Student: The target is a GNAT superfamily N-acetyltransferase from Pseudomonadota: MPAHRAITVRTFKATEFRTYRNLRLSALEESPNAFSSTLALEQSHTDDEWDSRLRVASNSGFDLPLIGYVGAKTAGLAWGKVDRSDSTIVNVYQMWVAPECRGHGLARLLLRTIVDWAVSMRARSVQLEVVCCDSSAMRLYVSEGFVPMEKVAPLRFAPVLMTQRMRRHIP

The starting nanobody, numbered sequentially, is: EVQLVESGGGQVETGGSLRLSCQASGSVSTIRFIAWFRQRPGKEREFVATIFSYVDVKTYGSSVKGRFTISRDNAKSTVYLQMNSLKPEDTAVYYCYAKAIYGSSWGQGTQVTVSS

Structure prediction before any mutation:
């Protein structure tokens, strides 16, 4: 019998650093030019550093580390974070869905969860950076009400590529 | 339209517990999340906790994390805020807030007073 594969999202549990690390490293390996960090840099962190990153974030009240599933399969992640210099801004980092899990709307669900988190905290905007040549990510963000800001900058570890800062206003 | 009614406020001594309820009615199936806010004397309204309807996500303000728990009973269309280890700084009017697909609603507020 065919089974409908549901998409689901939840927060990472504070103890799930191995799952978080595996997803994060998979994202960096699969899409090395989509992120401001690199596989080599992140692989250099110890288990204690990965564990600390997730535990601190889970208890901060200013971070929303999300894991996404297609059926029972771990399928993607995103990280919402209140901006350190302007608490009315929520940034989206680390947005990724595994290629075999794309086409089910999981990236949209991850993004909407962070936007609703920002609304619930009375933020004024949600912001993110996207590599200018990543047309599917750009289409997602535009469809979800994000617009480009003036800032365009080279990607840190691949500066031939440009990133576009994008913002969704929360009225 | 979604309507919200809070209950469960009152007076309690430091270290005590209270449970607030927020009962939703109307177009409850359109609710994306329900949140609690509070307004402490002389302060602006501040975020306390959120529970999402469409994902398994609960979030808390840093000042209440570990002491407060948000939960829901879908059969009663009710969201709860269990407040443990209460402090005088938790004294506030607590408001329930619902964000739905096409709008938002506030409850009337319920007073919580924590005495020394």
């Amino acid at each position: 019998m065919p089974a409908h594969r549901a998409i689901t999202v939840r927060t990472f549990k504070a103890t799930e650093f191995r799952t978080y690390r595996n997803l994060r490293l998979s994202a960096l390996e699969e899409s090395p030019n989509a992120f401001s960090s690199t596989l080599a840099l992140e692989q250099s962190h110890t288990d204690d550093e990965w564990d600390s990153r997730l535990r601190v974030a889970s208890n901060s009240g200013f971070d929303l580390p999300l894991i996404g599933y297609v059926g029972a399969k771990t399928a993607g992640l995103a990280w919402g974070k209140v901006d350190r210099s302007d608490s009315t801004i929520v940034n989206v980092y680390q947005m990724w869905v595994a290629p075999e899990c794309r086409g089910h709307g999981l990236a949209r669900l991850l993004l909407r969860t962070i936007v609703d988190w920002a609304v619930s905290m009375r933020a004024r905007s949600v912001q993110l950076e996207v590599v200018c040549c990543d047309s599917s990510a750009m289409r997602l963000y535009v469809s979800e009400g994000f617009v480009p800001m003036e800032k365009v900058a080279p990607l840190r570890f691949a500066p031939v590529l440009m990133t576009q800062r994008m913002r969704r206003h929360i009225p | 339209e979604v309507q919200l009614v809070e209950s469960g406020g009152g007076q309690v001594e430091t270290g005590g517990s209270l449970r607030l309820s927020c009962q939703a009615s109307g177009s409850v199936s359109t609710i994306r999340f329900i949140a609690w806010f509070r307004q402490r004397p002389g302060k602006e309204r501040e975020f306390v906790a959120t529970i999402f309807s469409y994902v398994d996500v609960k979030t808390y303000g840093s000042s209440v994390k570990g002491r407060f728990t948000i939960s829901r009973d879908n059969a009663k269309s009710t969201v709860y805020l269990q407040m443990n280890s209460l402090k005088p700084e938790d004294t506030a009017v607590y408001y329930c807030y619902a964000k739905a697909i096409y709008g938002s609603s506030w409850g009337q507020g319920t007073q919580v007073t924590v005495s020394s």

Tutor: Every structure and binding effect we discuss is predicted by computation, not measured.

Student: What does Y54I do in the first round?

Tutor: The binder's Tyr54, in CDR2, rests against the target's Leu109 and hydrogen-bonds to Asp116 and the Arg112 backbone. The mutant scores far below the starting design, which remains our template, the best so far. Isoleucine only grazes Leu109 and cannot make either bond, which probably explains the drop.

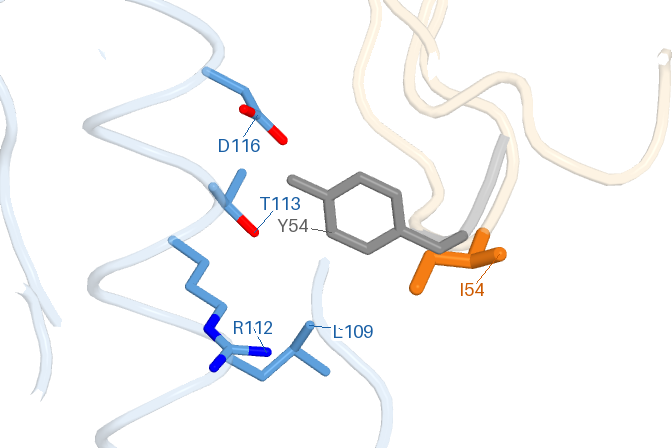
Y54I beside target Leu109, Arg112, Thr113 and Asp116, with the old side chain gray, the new one orange and target residues blue. Only one of the repeated predictions is pictured each time, with dashes for its possible hydrogen bonds; the description keeps to bonds found in a majority of the models.

Student: What about I101E?

Tutor: Ile101, in CDR3, has no stable contact with the target. This version scores above the template and replaces it. Glutamate finds no partner either, so contacts don't explain the gain.

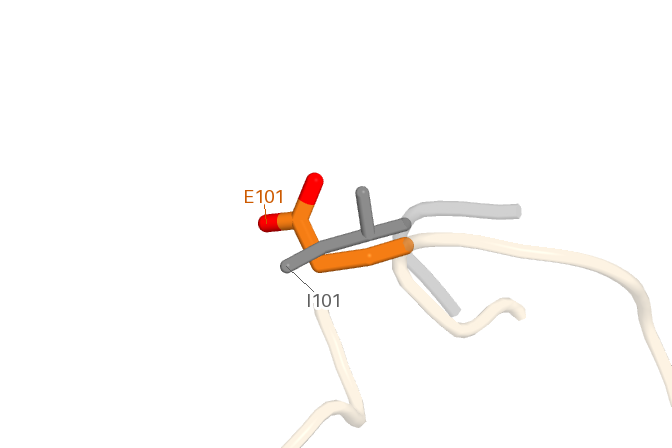
I101E, with no target residue close enough to draw.

Student: And F52I?

Tutor: Phe52, in CDR2, lies against the target's Thr113, Asp116 and Trp117. The result is about level, so the template stays. Isoleucine hardly reaches those three, but the binder's Val57 gains contact with target Leu64 and Thr113, perhaps compensating.

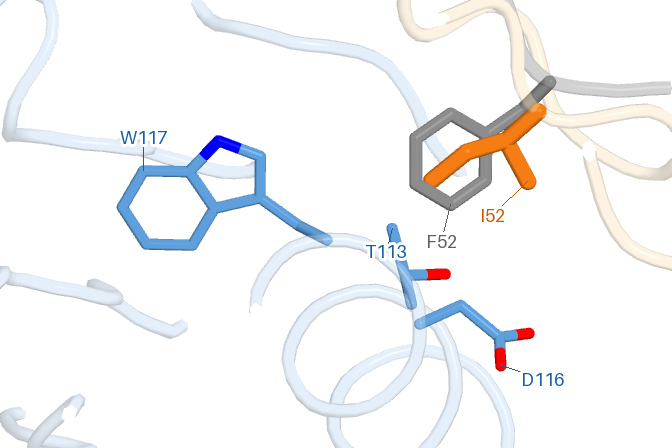
F52I with target Thr113, Asp116 and Trp117.

Student: How do Y54V, V55T and Y97Q fare together?

Tutor: Besides Tyr54, this changes Val55, which touches the target's Val9 and Leu109, and CDR3's Tyr97, which has no lasting contact. It scores far below the template, and no reliable binding arrangement emerges. Losing Tyr54's bonds is a plausible cause, though the mutations can't be separated.

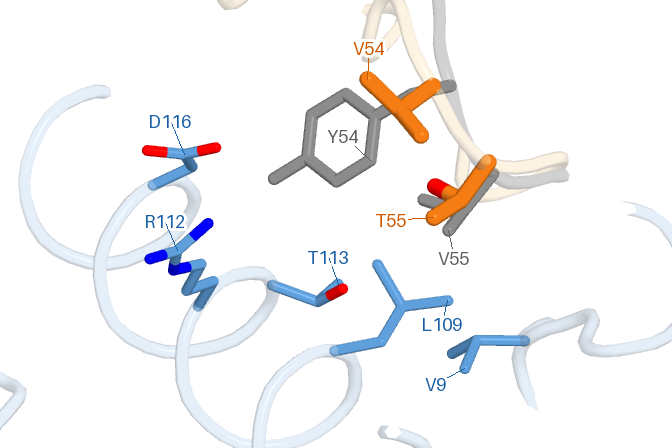
V55T and Y54V near target Val9, Leu109, Arg112, Thr113 and Asp116.

Student: What happens with R32Y?

Tutor: Arg32, in CDR1, forms a salt bridge with the target's Asp116. With tyrosine, the design scores far below the template and cannot be placed on the target with confidence. A neutral ring can't supply that charge pairing, which suggests the bridge helps anchor the binder.

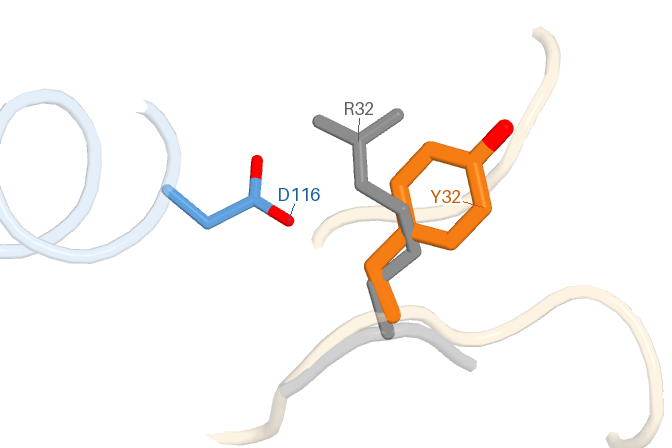
R32Y beside target Asp116.

Student: Next, F33Y, F52D and V57Y?

Tutor: Phe33, in CDR1, covers the target's Asp116, Val119 and Ser120. Phe52 sits on the same helix, and Val57 touches target Arg10. The trio scores far below the template, leaving the complex uncertain. Aspartate at 52 might repel Asp116, but either tyrosine could also crowd the interface.

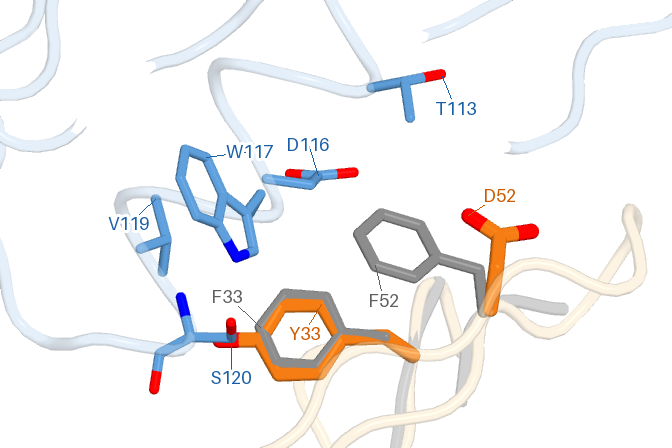
F33Y and F52D, overlaid on the template's pose, with target Thr113, Asp116, Trp117, Val119 and Ser120.

Student: And R32K with T50S and D56V?

Tutor: Arg32 bridges to the target's Asp116, and Thr50 nestles against Ser120 and hydrogen-bonds to it. Asp56 touches target Arg10 and makes a backbone-to-backbone hydrogen bond with Val9. This combination scores far below the template. Lysine keeps the bridge and valine keeps both of position 56's contacts, but serine only brushes Ser120, and the binder's Lys65 leaves target Asn59. The lost Ser120 bond may matter, as may removing a negative charge near Arg10.

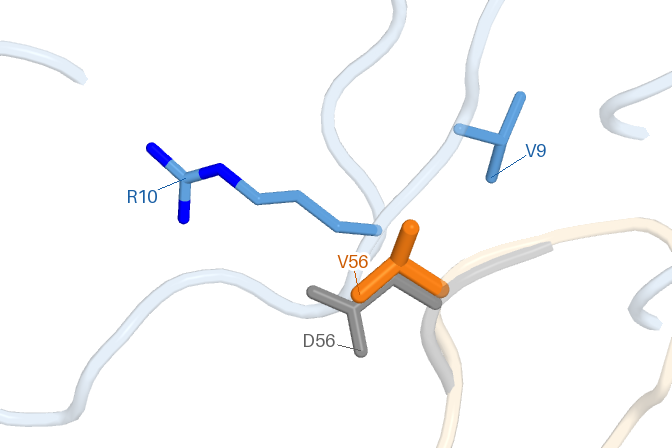
D56V with target Val9 and Arg10.

Student: What of R32D, D56E and T59V?

Tutor: Arg32 and Asp56 have the partners just described, while Thr59 leans on the target's Trp117. Together they score far below the template. Asp32 puts a negative charge beside Asp116, likely turning attraction into repulsion. Val59 still meets Trp117, and Glu56 keeps the backbone bond but loses Arg10. Lys65 again leaves Asn59, so several losses may contribute.

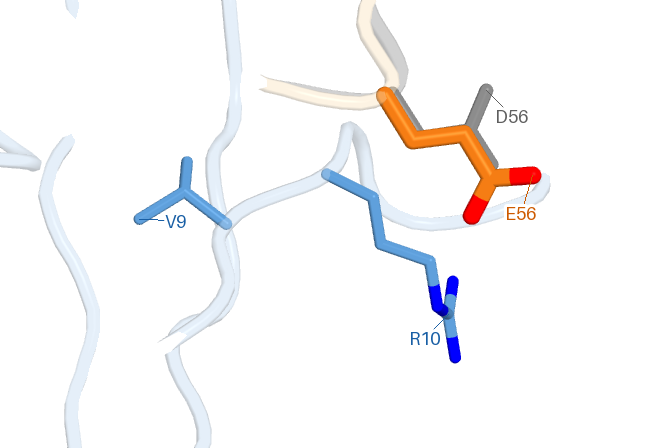
D56E with target Val9 and Arg10.

Student: Now F33H, Y54D and Y97H?

Tutor: Phe33 and Tyr54 both meet the target's Asp116 and nearby helix residues, while Tyr97 has no steady partner. The variant scores far below the template, with no dependable placement. Two aromatic contacts become more polar, and aspartate at 54 could repel Asp116, though no one mutation can be blamed.

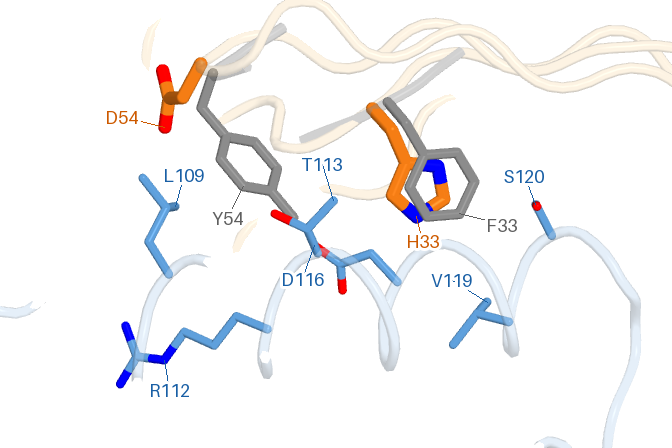
F33H and Y54D near target Leu109, Arg112, Thr113, Asp116, Val119 and Ser120.

Student: What does K58T change?

Tutor: The binder's Lys58 lies in CDR2 without consistently touching the target. The mutant roughly ties with the template and isn't kept. Threonine makes no contact either, so even this busy loop seems to have a tolerant position.

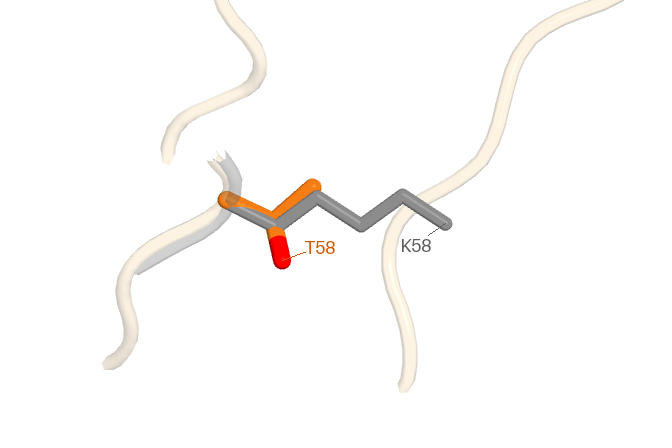
K58T, with no target residue in drawing range.

Student: And V28T?

Tutor: Val28, in CDR1, has no regular partner on the target. The design scores about the same, so the template stands. Threonine is similar in shape and also stays unengaged.

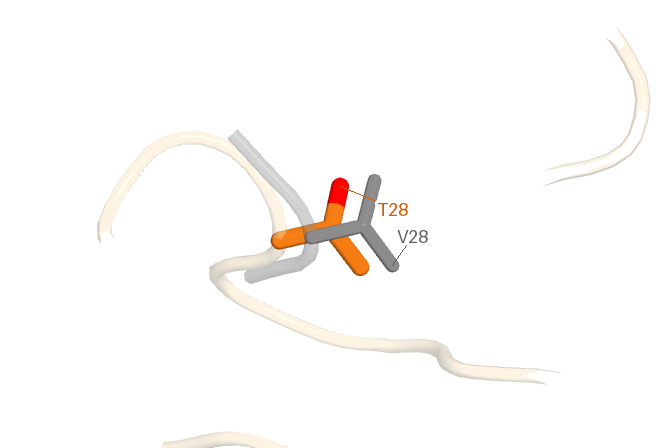
V28T, with no target residue near enough to show.

Student: How about G103S?

Tutor: Gly103, in CDR3, makes no persistent target contact. Serine leaves the outcome essentially unchanged and isn't adopted. Its added hydroxyl finds nothing on the target to bond with.

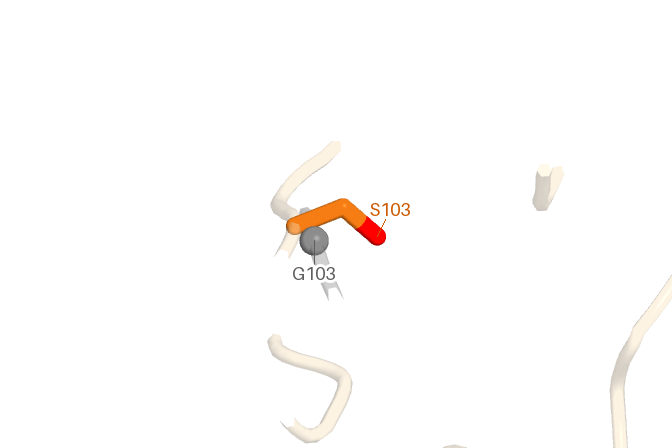
G103S, with no target residue close enough to appear.

Student: What about Y97P alone?

Tutor: Tyr97 is near the target's Arg122 but doesn't hold on to it. Proline comes out about even, and the template keeps tyrosine. No contact forms, and this tolerance hints that the earlier drops involving position 97 came from the accompanying mutations.

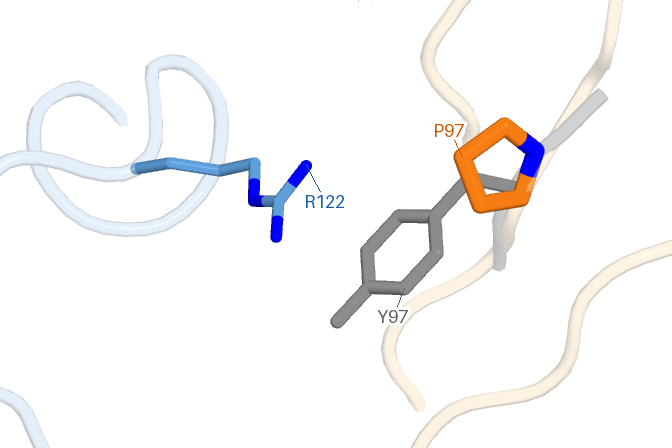
Y97P near target Arg122.

Student: Then T50S, Y54L and V55L?

Tutor: Thr50 bonds to the target's Ser120, Tyr54 bonds to Arg112 and Asp116, and Val55 meets Val9 and Leu109. The set scores far below the template, and no convincing complex forms. Leucine can't supply Tyr54's hydrogen bonds, consistent with the first round, although the other mutations may add to the loss.

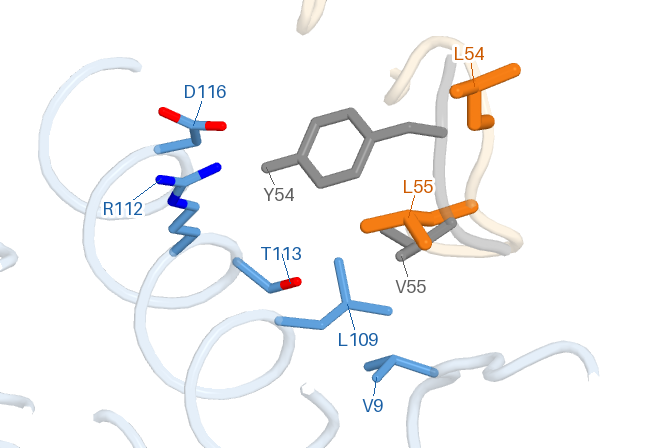
Y54L and V55L near target Val9, Leu109, Arg112, Thr113 and Asp116.

Student: What comes of F33P, D56S and V57I?

Tutor: Phe33 spans the target's Asp116, Val119 and Ser120, Asp56 bonds to Val9, and both Asp56 and Val57 touch Arg10. This design scores far below the template. Pro33 retains only Asp116, and Ser56 scarcely meets Val9 or Arg10. The binder's Phe47 loses Ser120, and Tyr54 loses its Arg112 bond.

Ile57 does add target Thr11, while the binder's Lys99 reaches Val119 and bonds to the Pro171 backbone. Apparently these additions can't offset the weakened central contacts.

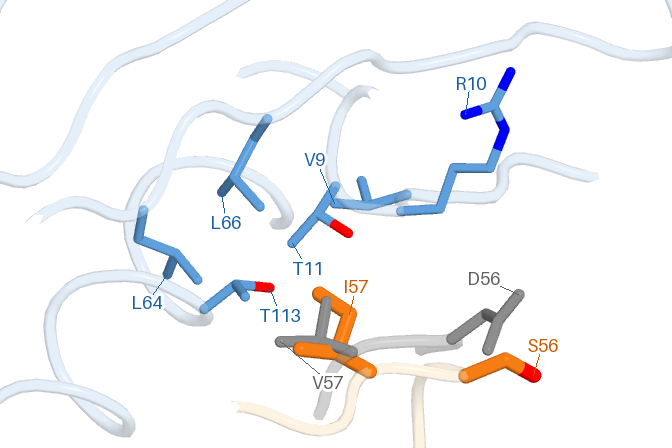
V57I and D56S with target Val9, Arg10, Thr11, Leu64, Leu66 and Thr113.

Student: And Y97K?

Tutor: Tyr97 still has no firm contact in the template. Lysine scores neither clearly above nor below it and isn't retained. It makes no steady contact, so the positive charge seems to matter little despite the target's nearby Arg122.

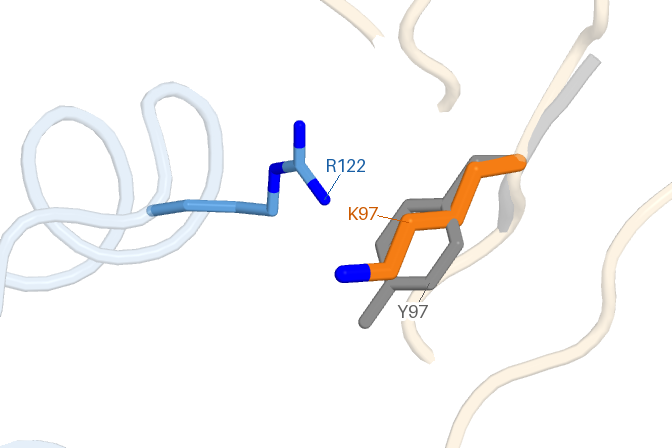
Y97K near target Arg122.

Student: What about F52I, S53F and Y102S together?

Tutor: Phe52 touches the target's Thr113, Asp116 and Trp117, while Ser53 and Tyr102 have no stable partners. The variant scores above the template, and all three mutations carry forward. Ile52 sits against Asp116 and Trp117, and the binder's framework Phe37 gains target Met121. Phe53 and Ser102 make no steady contact. Since F52I alone was level, the others may help indirectly, perhaps by adjusting how the binder sits.

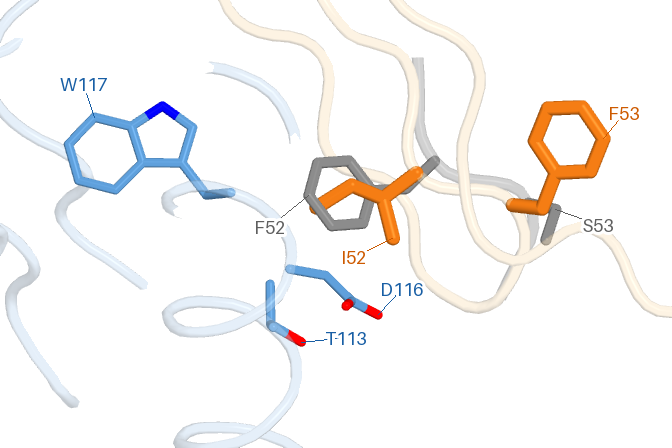
F52I and S53F near target Thr113, Asp116 and Trp117.

Student: And A35L?

Tutor: The binder's Ala35 just skims the target's Ser120. Leucine scores far below the new template and is dropped. It presses on Ser120, but the binder's Phe37 loses Met121 and Arg122, and Phe47 loses Ser120. The larger side chain probably wedges the surfaces apart.

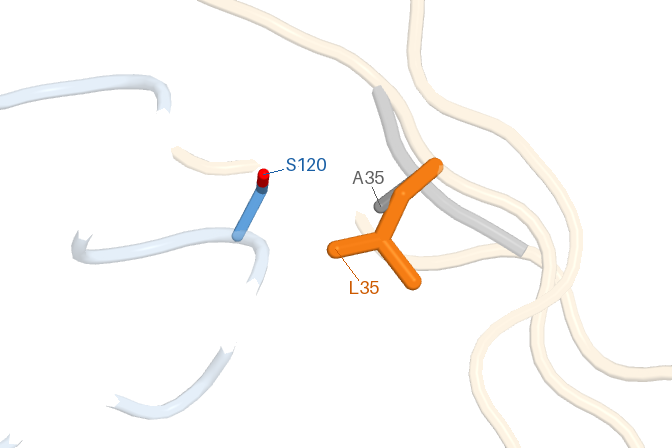
A35L beside target Ser120.

Student: Which design is best overall?

Tutor: The one carrying F52I, S53F, I101E and Y102S. It scores far above the start, with a confidently predicted interface: EVQLVESGGGQVETGGSLRLSCQASGSVSTIRFIAWFRQRPGKEREFVATIIFYVDVKTYGSSVKGRFTISRDNAKSTVYLQMNSLKPEDTAVYYCYAKAESGSSWGQGTQVTVSS

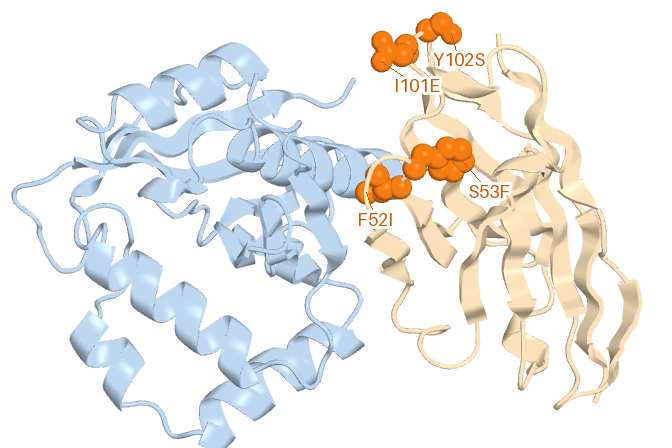
The final complex, with the target pale blue, the binder pale orange and side chains that differ from the start as orange spheres.

Student: So what does this target want from a binder?

Tutor: The predictions favor gripping the helical face from Leu109 to Met121, centred on Asp116. Single mutations best support keeping the binder's positive Arg32, its hydrogen-bonding aromatic Tyr54 and a small residue at 35. Position 52 accepts either phenylalanine or isoleucine against Trp117.

Evidence from combined mutations, which is less certain, favors Phe33's ring on the helix, Thr50's bond to Ser120, and Val55, Asp56 and Val57 along the target's Val9 to Thr11 strand. In the final model, the binder's Phe37 and Phe47 cover Met121, Thr59 bonds to Trp117, and Lys65 bonds to the Ser58 backbone. Tyr97 and Trp106 also meet Arg122, although position 97 tolerated changes earlier.

The predictions argue against negative charge facing Asp116, aliphatic replacements for Tyr54 and bulk at 35. They leave more freedom at positions without direct contacts, which both improving rounds changed.